Minibinder design against a Burkholderia H-NS family protein

Target, an H-NS family nucleoid-associated regulatory protein from Burkholderia: MMESWKEYLDLKAKLEHQLELERCRLFESVVAEIVACVEVFGITEREIFKSERADTRKRRKAKYFDPTTGRTWSGVGREPLWIKGKDRSAFVLNEPESDR

Starting binder, 92 residues: SDLEEIERIRAELRRLLRELRSSRLSEPERKRIAIELYRALMRLINALLSSGPPESRKLERFMRSPKFQRFARRFQEFEADDDDDDDDDDDG

Structure prediction before any mutation:
């Protein structure tokens, strides 16, 4: 009798906790998908803009980037100072057309 | 609800990515799909920022990361003034 009120509050707290866990899982999943989408977009951008003779169009797409400053380098010309010790594993354009 | 909208946008993202990976698109179609992809991604980000207060910090941190900033800059360069960026030899 008097415990029914406590049981209601206990159940409510339990359900609210489970809902929060589910929301956290969903949020993490969506953020992870956003991150992956940004990386895939960088890979496919090369195919989007190389389909025509506009290969001399202009500035090259970034091949390297500096995560501390956000600067990019196309891999053509003089190597920037910030690229020292850069890591290719952070490179999304590592495998351009060798792929099948 | 917000969750339903999020899931709908995620499905649209996956479809757009699949289409972009297809090599059967003409150049105008690829460009159009890339723009749709960016817009869908921004809608998803905004939906998360609107509905998930505690986790917004993770998302905000990602949005400040070099990966995301490069992504956003590339999209702006495709829609706005191209070749007007911070180039070495190209003059506007």
């Amino acid at each position: 009798m008097m415990e029914s009120w406590k049981e209601y509050l206990d159940l409510k707290a339990k359900l609210e906790h489970q809902l929060e866990l589910e929301r956290c899982r969903l949020f993490e999943s969506v953020v992870a998908e956003i991150v992956a989408c940004v990386e895939v977009f960088g890979i496919t951008e090369r195919e989007i803009f190389k389909s025509e003779r506009a290969d001399t169009r202009k500035r090259r797409k970034a091949k390297y980037f500096d995560p501390t400053t956000g600067r990019t380098w196309s891999g053509v010309g003089r190597e920037p100072l910030w690229i020292k010790g850069k890591d290719r594993s952070a490179f999304v354009l590592n495998e351009p057309e060798s792929d099948r | 609800s917000d969750l339903e909208e999020i899931e709908r946008i995620r499905a649209e993202l996956r479809r757009l990515l699949r289409e972009l990976r297809s090599s059967r698109l003409s150049e105008p179609e690829r460009k159009r799909i890339a723009i749709e992809l960016y817009r869908a991604l921004m809608r998803l980000i905004n939906a998360l920022l609107s509905s998930g207060p505690p986790e917004s910090r993770k998302l905000e941190r990602f949005m400040r990361s070099p990966k995301f900033q490069r992504f956003a800059r590339r999209f702006q360069e495709f829609e706005a003034d191209d070749d007007d960026d911070d180039d070495d030899d190209d003059d506007g």

The site lay along a helical stretch of the target, where Phe27, Val30, Ile34, Cys37, Val38 and Phe41 formed a hydrophobic stripe that continued to Ile48 and Phe49. The starting binder covered it with aliphatic side chains from its first two helices and phenylalanines from its last two, while its arginines and lysines paired with the flanking target residues Glu28, Glu33, Glu39 and Glu45. All structures and binding outcomes here came from a prediction model, and none was measured.

Round 1. L13M + P53F + F62Y improved the modelled interface, and this design became the current lead. In a shifted pose, binder Met13 packed against target Cys37, which the leucine had only grazed, and binder Phe53 reached target Arg23 and Phe27, where the proline had made no steady contact. Binder Tyr62 kept target Val35 but gave up Val38, which binder Phe68 picked up. Wider coverage of the stripe probably helped, although no mutation was tested alone.

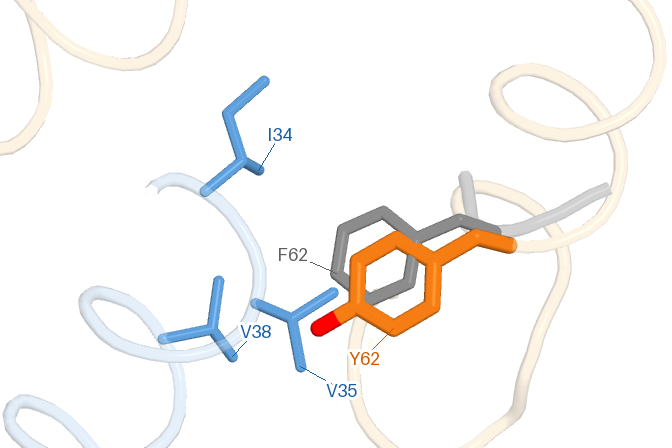
F62Y beside target Ile34, Val35 and Val38, with the old side chain in gray, the new one in orange and target residues in blue. The close-ups each come from a single predicted structure, whose polar contacts are dashed; only those that persist from model to model count as bonds in the text.

Round 2. With E7A + L48E, the modelled interface deteriorated sharply. Binder Leu48 had rested on target Phe27 and Val30, whereas binder Glu7 had only brushed target Leu26. The variant could not be placed reliably, most likely because burying a carboxylate on a nonpolar patch is costly.

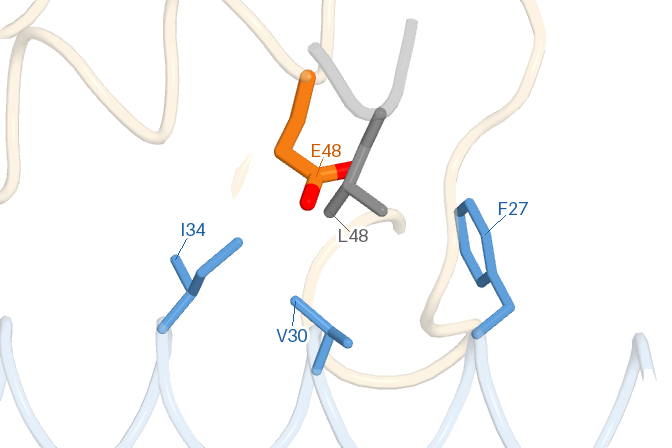
L48E near target Phe27, Val30 and Ile34.

Round 3. Y38E + E55R made the modelled interface deteriorate, leaving no dependable pose. Binder Glu55 had lain against target Cys24 and Phe27, and binder Tyr38 at the edge of target Phe41. The arginine may have been repelled by target Arg23, or the new glutamate may have suited its aromatic neighbour poorly.

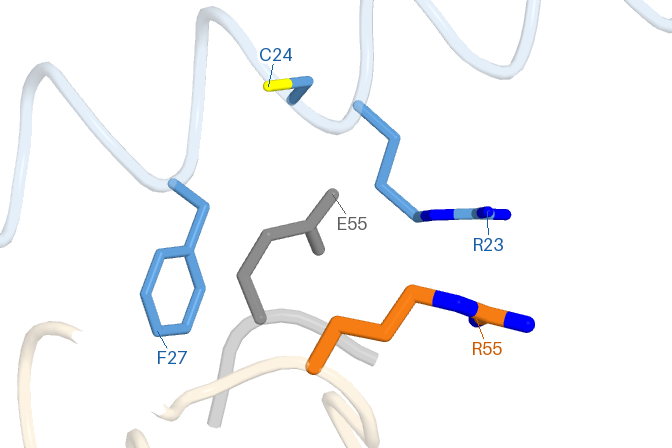
E55R with target Arg23, Cys24 and Phe27.

Round 4. N46A + F78W left the modelled interface about the same, and the current lead stayed. Binder position 46 had no steady contact in either form. Binder Trp78 added target Ile48 to the phenylalanine's contact with target Phe49, but the broader ring brought no net gain in this setting.

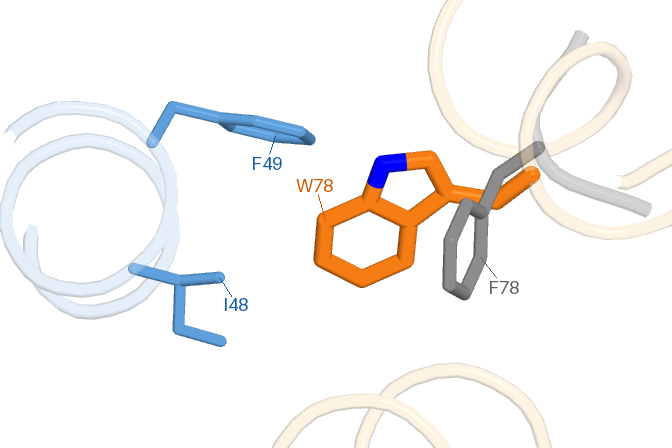
F78W beside target Ile48 and Phe49.

Round 5. After E27W + L41K, the modelled interface deteriorated. Binder Leu41 had sat on target Ile34 and Cys37, in the middle of the stripe, while binder Glu27 had scarcely reached target Lys50. No reliable pose emerged, so blaming a buried lysine charge remained an inference.

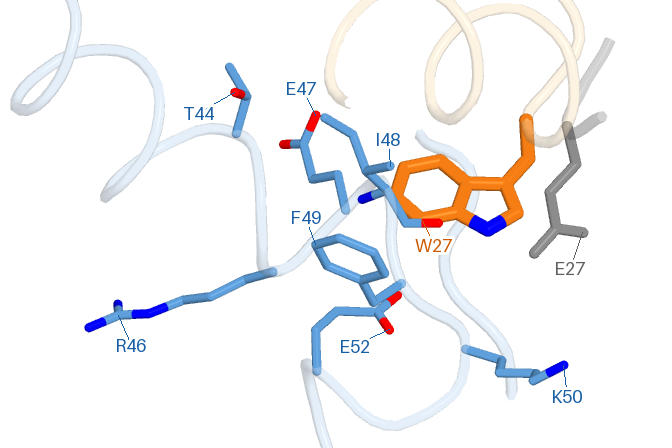
E27W near target Ile48, Lys50 and Glu52.

Round 6. L44R + L48A caused a large deterioration of the modelled interface. The two binder leucines had together covered target Phe27, Val30 and Ile34, and the variant's placement was uncertain. Putting a charge at one position while shortening the other presumably dismantled this hydrophobic patch.

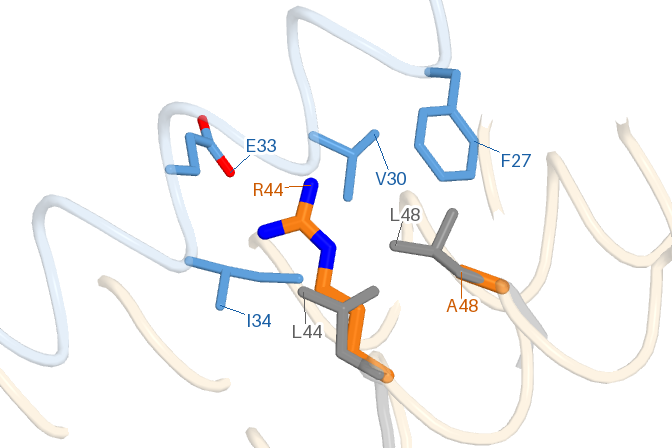
L44R + L48A with target Phe27, Val30, Glu33 and Ile34.

Round 7. With E27K + L41N + L48H, the modelled interface deteriorated, again without a trustworthy pose. Binder Glu27 had been peripheral, but binder Leu41 and Leu48 had both faced the stripe. Their polar replacements probably found few hydrogen-bond partners there.

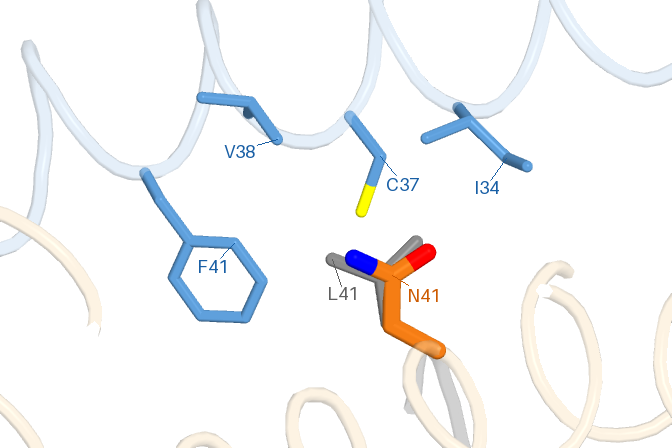
L41N near target Ile34, Cys37, Val38 and Phe41.

Round 8. E19R + F75G + F78W improved the modelled interface greatly, and all three were carried forward. Binder Phe75 had packed against target Phe41 and Phe49; the glycine only skimmed the former, and binder Trp78 now lay on target Phe41, Glu45 and Ile48. As the pose shifted, binder Glu27 met target Ile48 and hydrogen-bonded to target Ser51, while binder position 19 stayed out of contact. Since F78W had brought no gain in round 4, removing the neighbouring ring plausibly made room for the indole, though a contribution from E19R was not excluded.

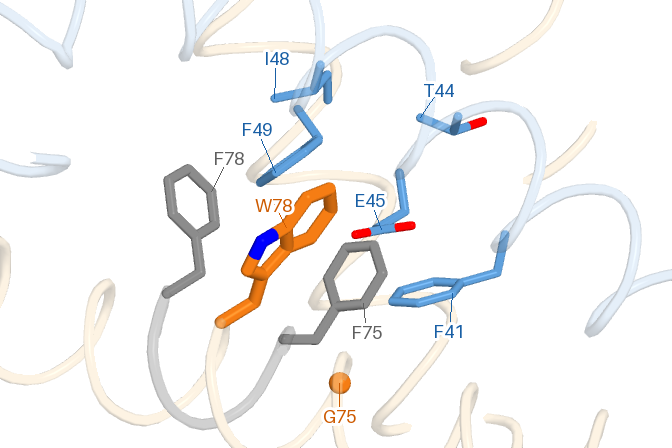
F75G + F78W with target Phe41, Glu45, Ile48 and Phe49.

Round 9. L17M + L41I improved the modelled interface and gave the new current lead. Binder Met17 kept the leucine's contacts with target Cys37 and Val40. Binder Ile41 stayed on target Cys37 and exchanged target Ile34 for Val38. Both mutations preserved hydrophobicity, so a closer fit in shape was the likely benefit.

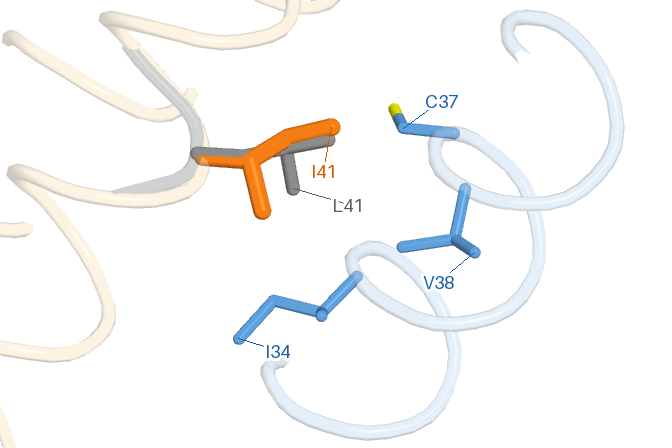
L41I beside target Ile34, Cys37 and Val38.

Round 10. Under L48G + D84P, the modelled interface deteriorated. Binder Gly48 lost target Val30 and hardly reached target Phe27, whereas binder position 84 had no steady contact before or after. Lost leucine packing was the simplest explanation, although glycine and proline can both destabilize helices.

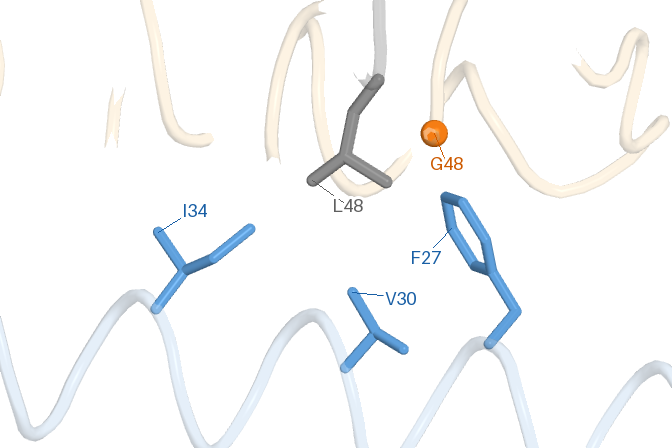
L48G near target Phe27, Val30 and Ile34.

Round 11. I45V + D87E + D88Q made no appreciable difference to the modelled interface and were not kept. Binder Val45 still reached target Ile34 despite being a carbon shorter, and the two tail positions made no steady target contact.

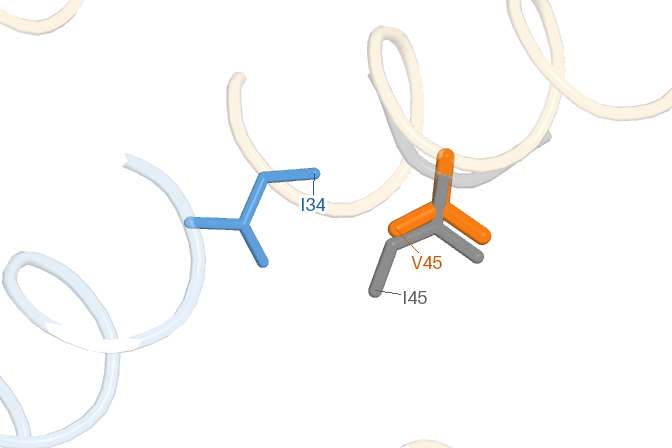
I45V beside target Ile34.

Round 12. The combination E27Q + L37Y + D86E led the modelled interface to deteriorate. Binder Gln27 touched target Ser51 but lost the hydrogen bond and the contact with target Ile48; binder position 86 stayed clear. Binder Tyr37 spread from target Cys37 onto Val40 and Phe41, while binder Met17 lost target Cys37 and binder Ile41 lost target Val38. The bulky ring may have crowded its neighbours away.

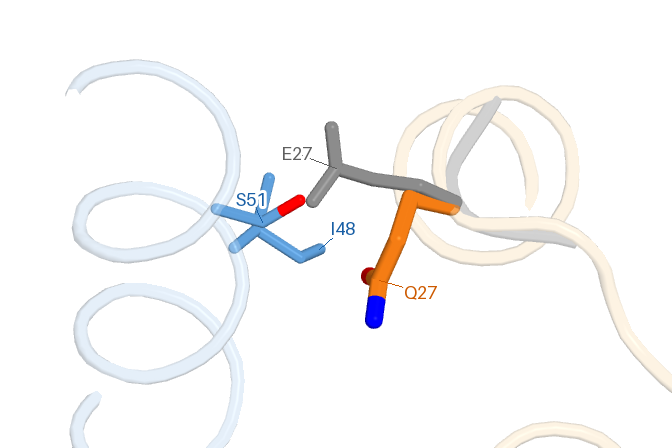
E27Q with target Ile48 and Ser51.

Round 13. With R14M + D89N, the modelled interface held roughly level, so the current lead was retained. Binder Met14 lay against target Glu33 without the arginine's salt bridge, and binder position 89 remained unengaged. In the shifted pose, binder Arg10 left target Ser29 and Val30 and packed against target Glu33, perhaps compensating.

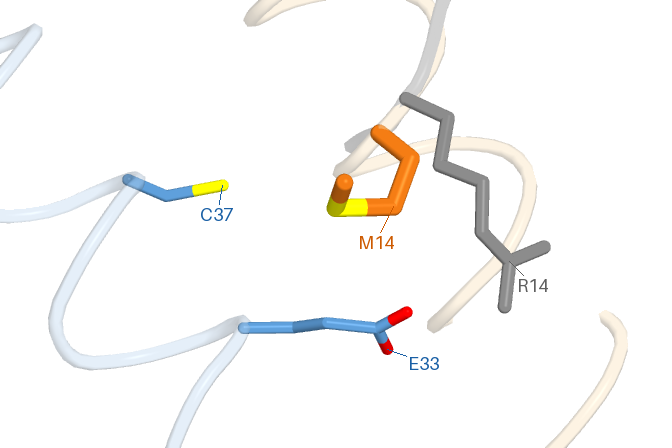
R14M near target Glu33 and Cys37.

Round 14. R10K + E55A + D86P brought a deterioration in the modelled interface. Binder Arg10 had hydrogen-bonded to target Ser29, leaned on Val30 and paired with Glu33; lysine kept the charge but made only glancing contact. Binder Glu55 had covered target Arg23, Cys24 and Phe27 and formed a salt bridge with that arginine, nearly all of which alanine lost. Either loss could have mattered, while binder position 86 again made no steady contact.

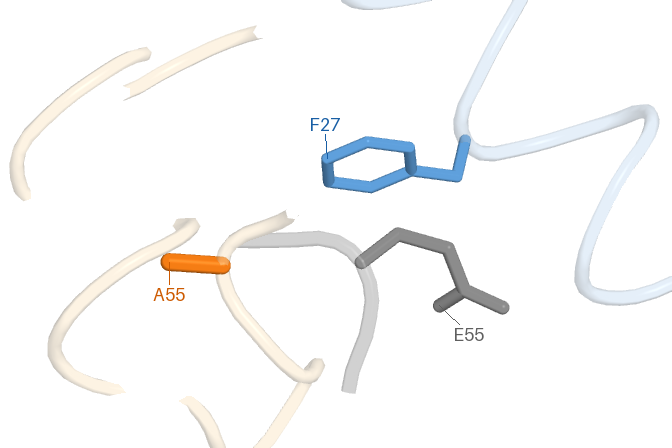
E55A beside target Phe27.

Round 15. E27Q + I45V + Q76R left the modelled interface essentially unchanged and were not adopted. Binder Gln27 again lost the hydrogen bond to target Ser51, binder Val45 kept target Ile34, and binder position 76 stayed off the target. The tolerance of E27Q here pointed to L37Y as the likelier problem in round 12.

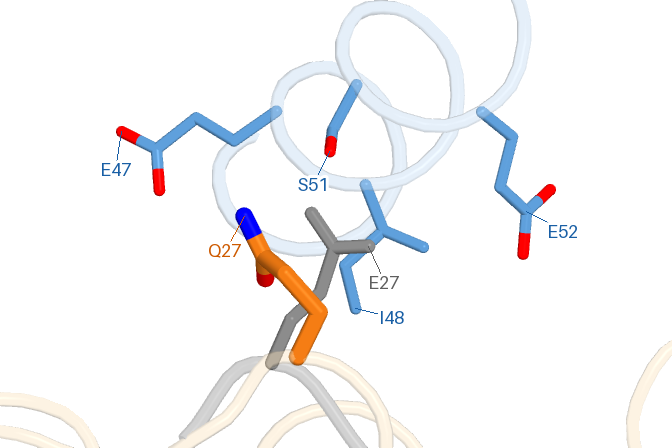
E27Q among target Glu47, Ile48, Ser51 and Glu52.

Round 16. Following R10K + L37I + E77L, the modelled interface deteriorated markedly. Binder Lys10 only grazed the arginine's former partners, binder Ile37 kept target Cys37, and binder Leu77 newly brushed target Gly42. The pose moved, breaking salt bridges from binder Lys31 and Lys67 to target Glu52 and Glu39, respectively. A second setback involving R10K suggested that arginine's reach and hydrogen bonding mattered, although that mutation was never isolated.

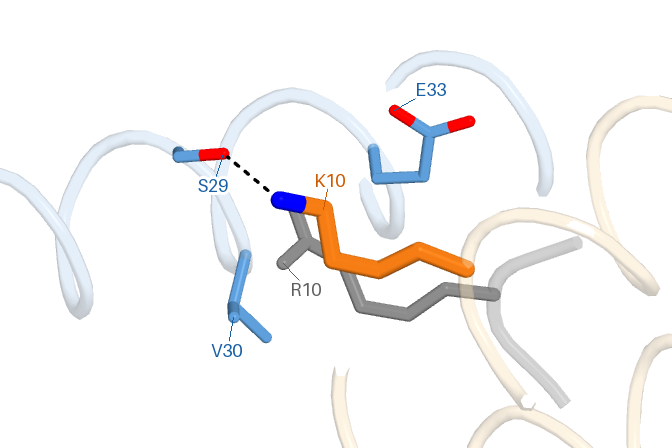
R10K with target Ser29, Val30 and Glu33.

Round 17. M13R + W78N + A80V made the modelled interface deteriorate severely. In a shifted pose, binder Arg13 paired with target Glu33 in place of the methionine's packing on target Ile34 and Cys37. Binder Asn78 touched target Phe49 but abandoned the tryptophan's partners, and binder Val80 just reached target Thr72. The new salt bridge apparently could not repay the lost hydrophobic burial.

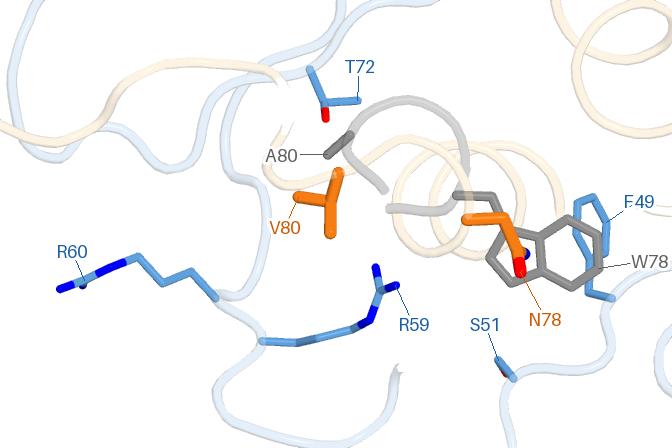
W78N + A80V near target Phe49, Ser51 and Thr72.

Round 18. With L20F + E55D + G75A, the modelled interface deteriorated steeply. Binder Phe20 gained packing on target Phe41 and Thr44, but the pose moved, and binder Glu27 and Lys31 both left target Ile48. The shorter binder Asp55 lost the glutamate's contacts and sat near the like charge of target Glu28, a plausible penalty. Binder Ala75 had no steady contact, so its role went unexplained.

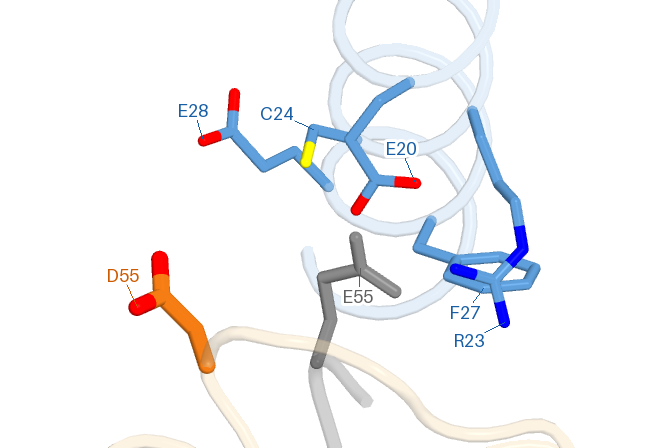
E55D among target Arg23, Cys24, Phe27 and Glu28.

The best design overall was the lead from round 9, carrying L13M + L17M + E19R + L41I + P53F + F62Y + F75G + F78W. Its modelled interface was confidently predicted and greatly improved over the start.

Final binder: SDLEEIERIRAEMRRLMRRLRSSRLSEPERKRIAIELYRAIMRLINALLSSGFPESRKLERYMRSPKFQRFARRGQEWEADDDDDDDDDDDG

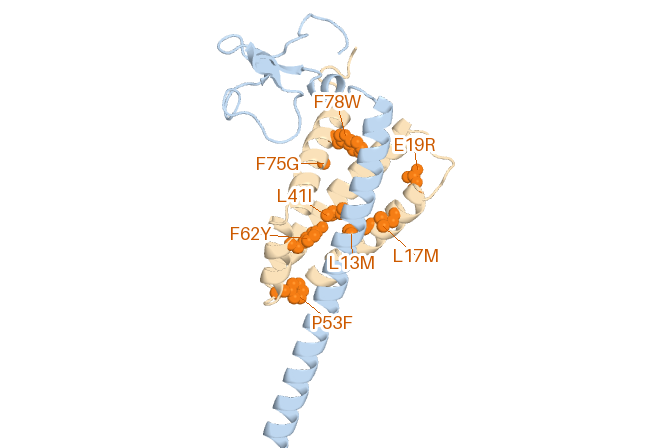
The final complex, with the target in pale blue, the binder in pale orange and side chains that differ from the start as orange spheres.

The predictions favored continuous nonpolar cover of the target's stripe. Binder Leu44 and Leu48 covered the stretch from target Phe27 to Ile34, and binder Met13, Met17, Leu37 and Ile41 surrounded target Cys37, while position 45 accepted isoleucine or valine. Aromatic rings were favored at both ends: binder Phe53 on target Arg23 and Phe27, and binder Trp78, accompanied by Gly75, on target Phe41, Glu45 and Ile48.

At the rim, the predictions favored long charged side chains that both packed and paired, notably binder Arg10 with target Glu33 and binder Glu55 with target Arg23. Binder positions 14 and 27 appeared more forgiving. The changes to avoid, inferred from combined mutations, were charged or polar residues at binder positions 13, 41, 44, 48 and 78, a very small residue at 48, shorter side chains at 10 and 55, and probably a bulky ring at 37.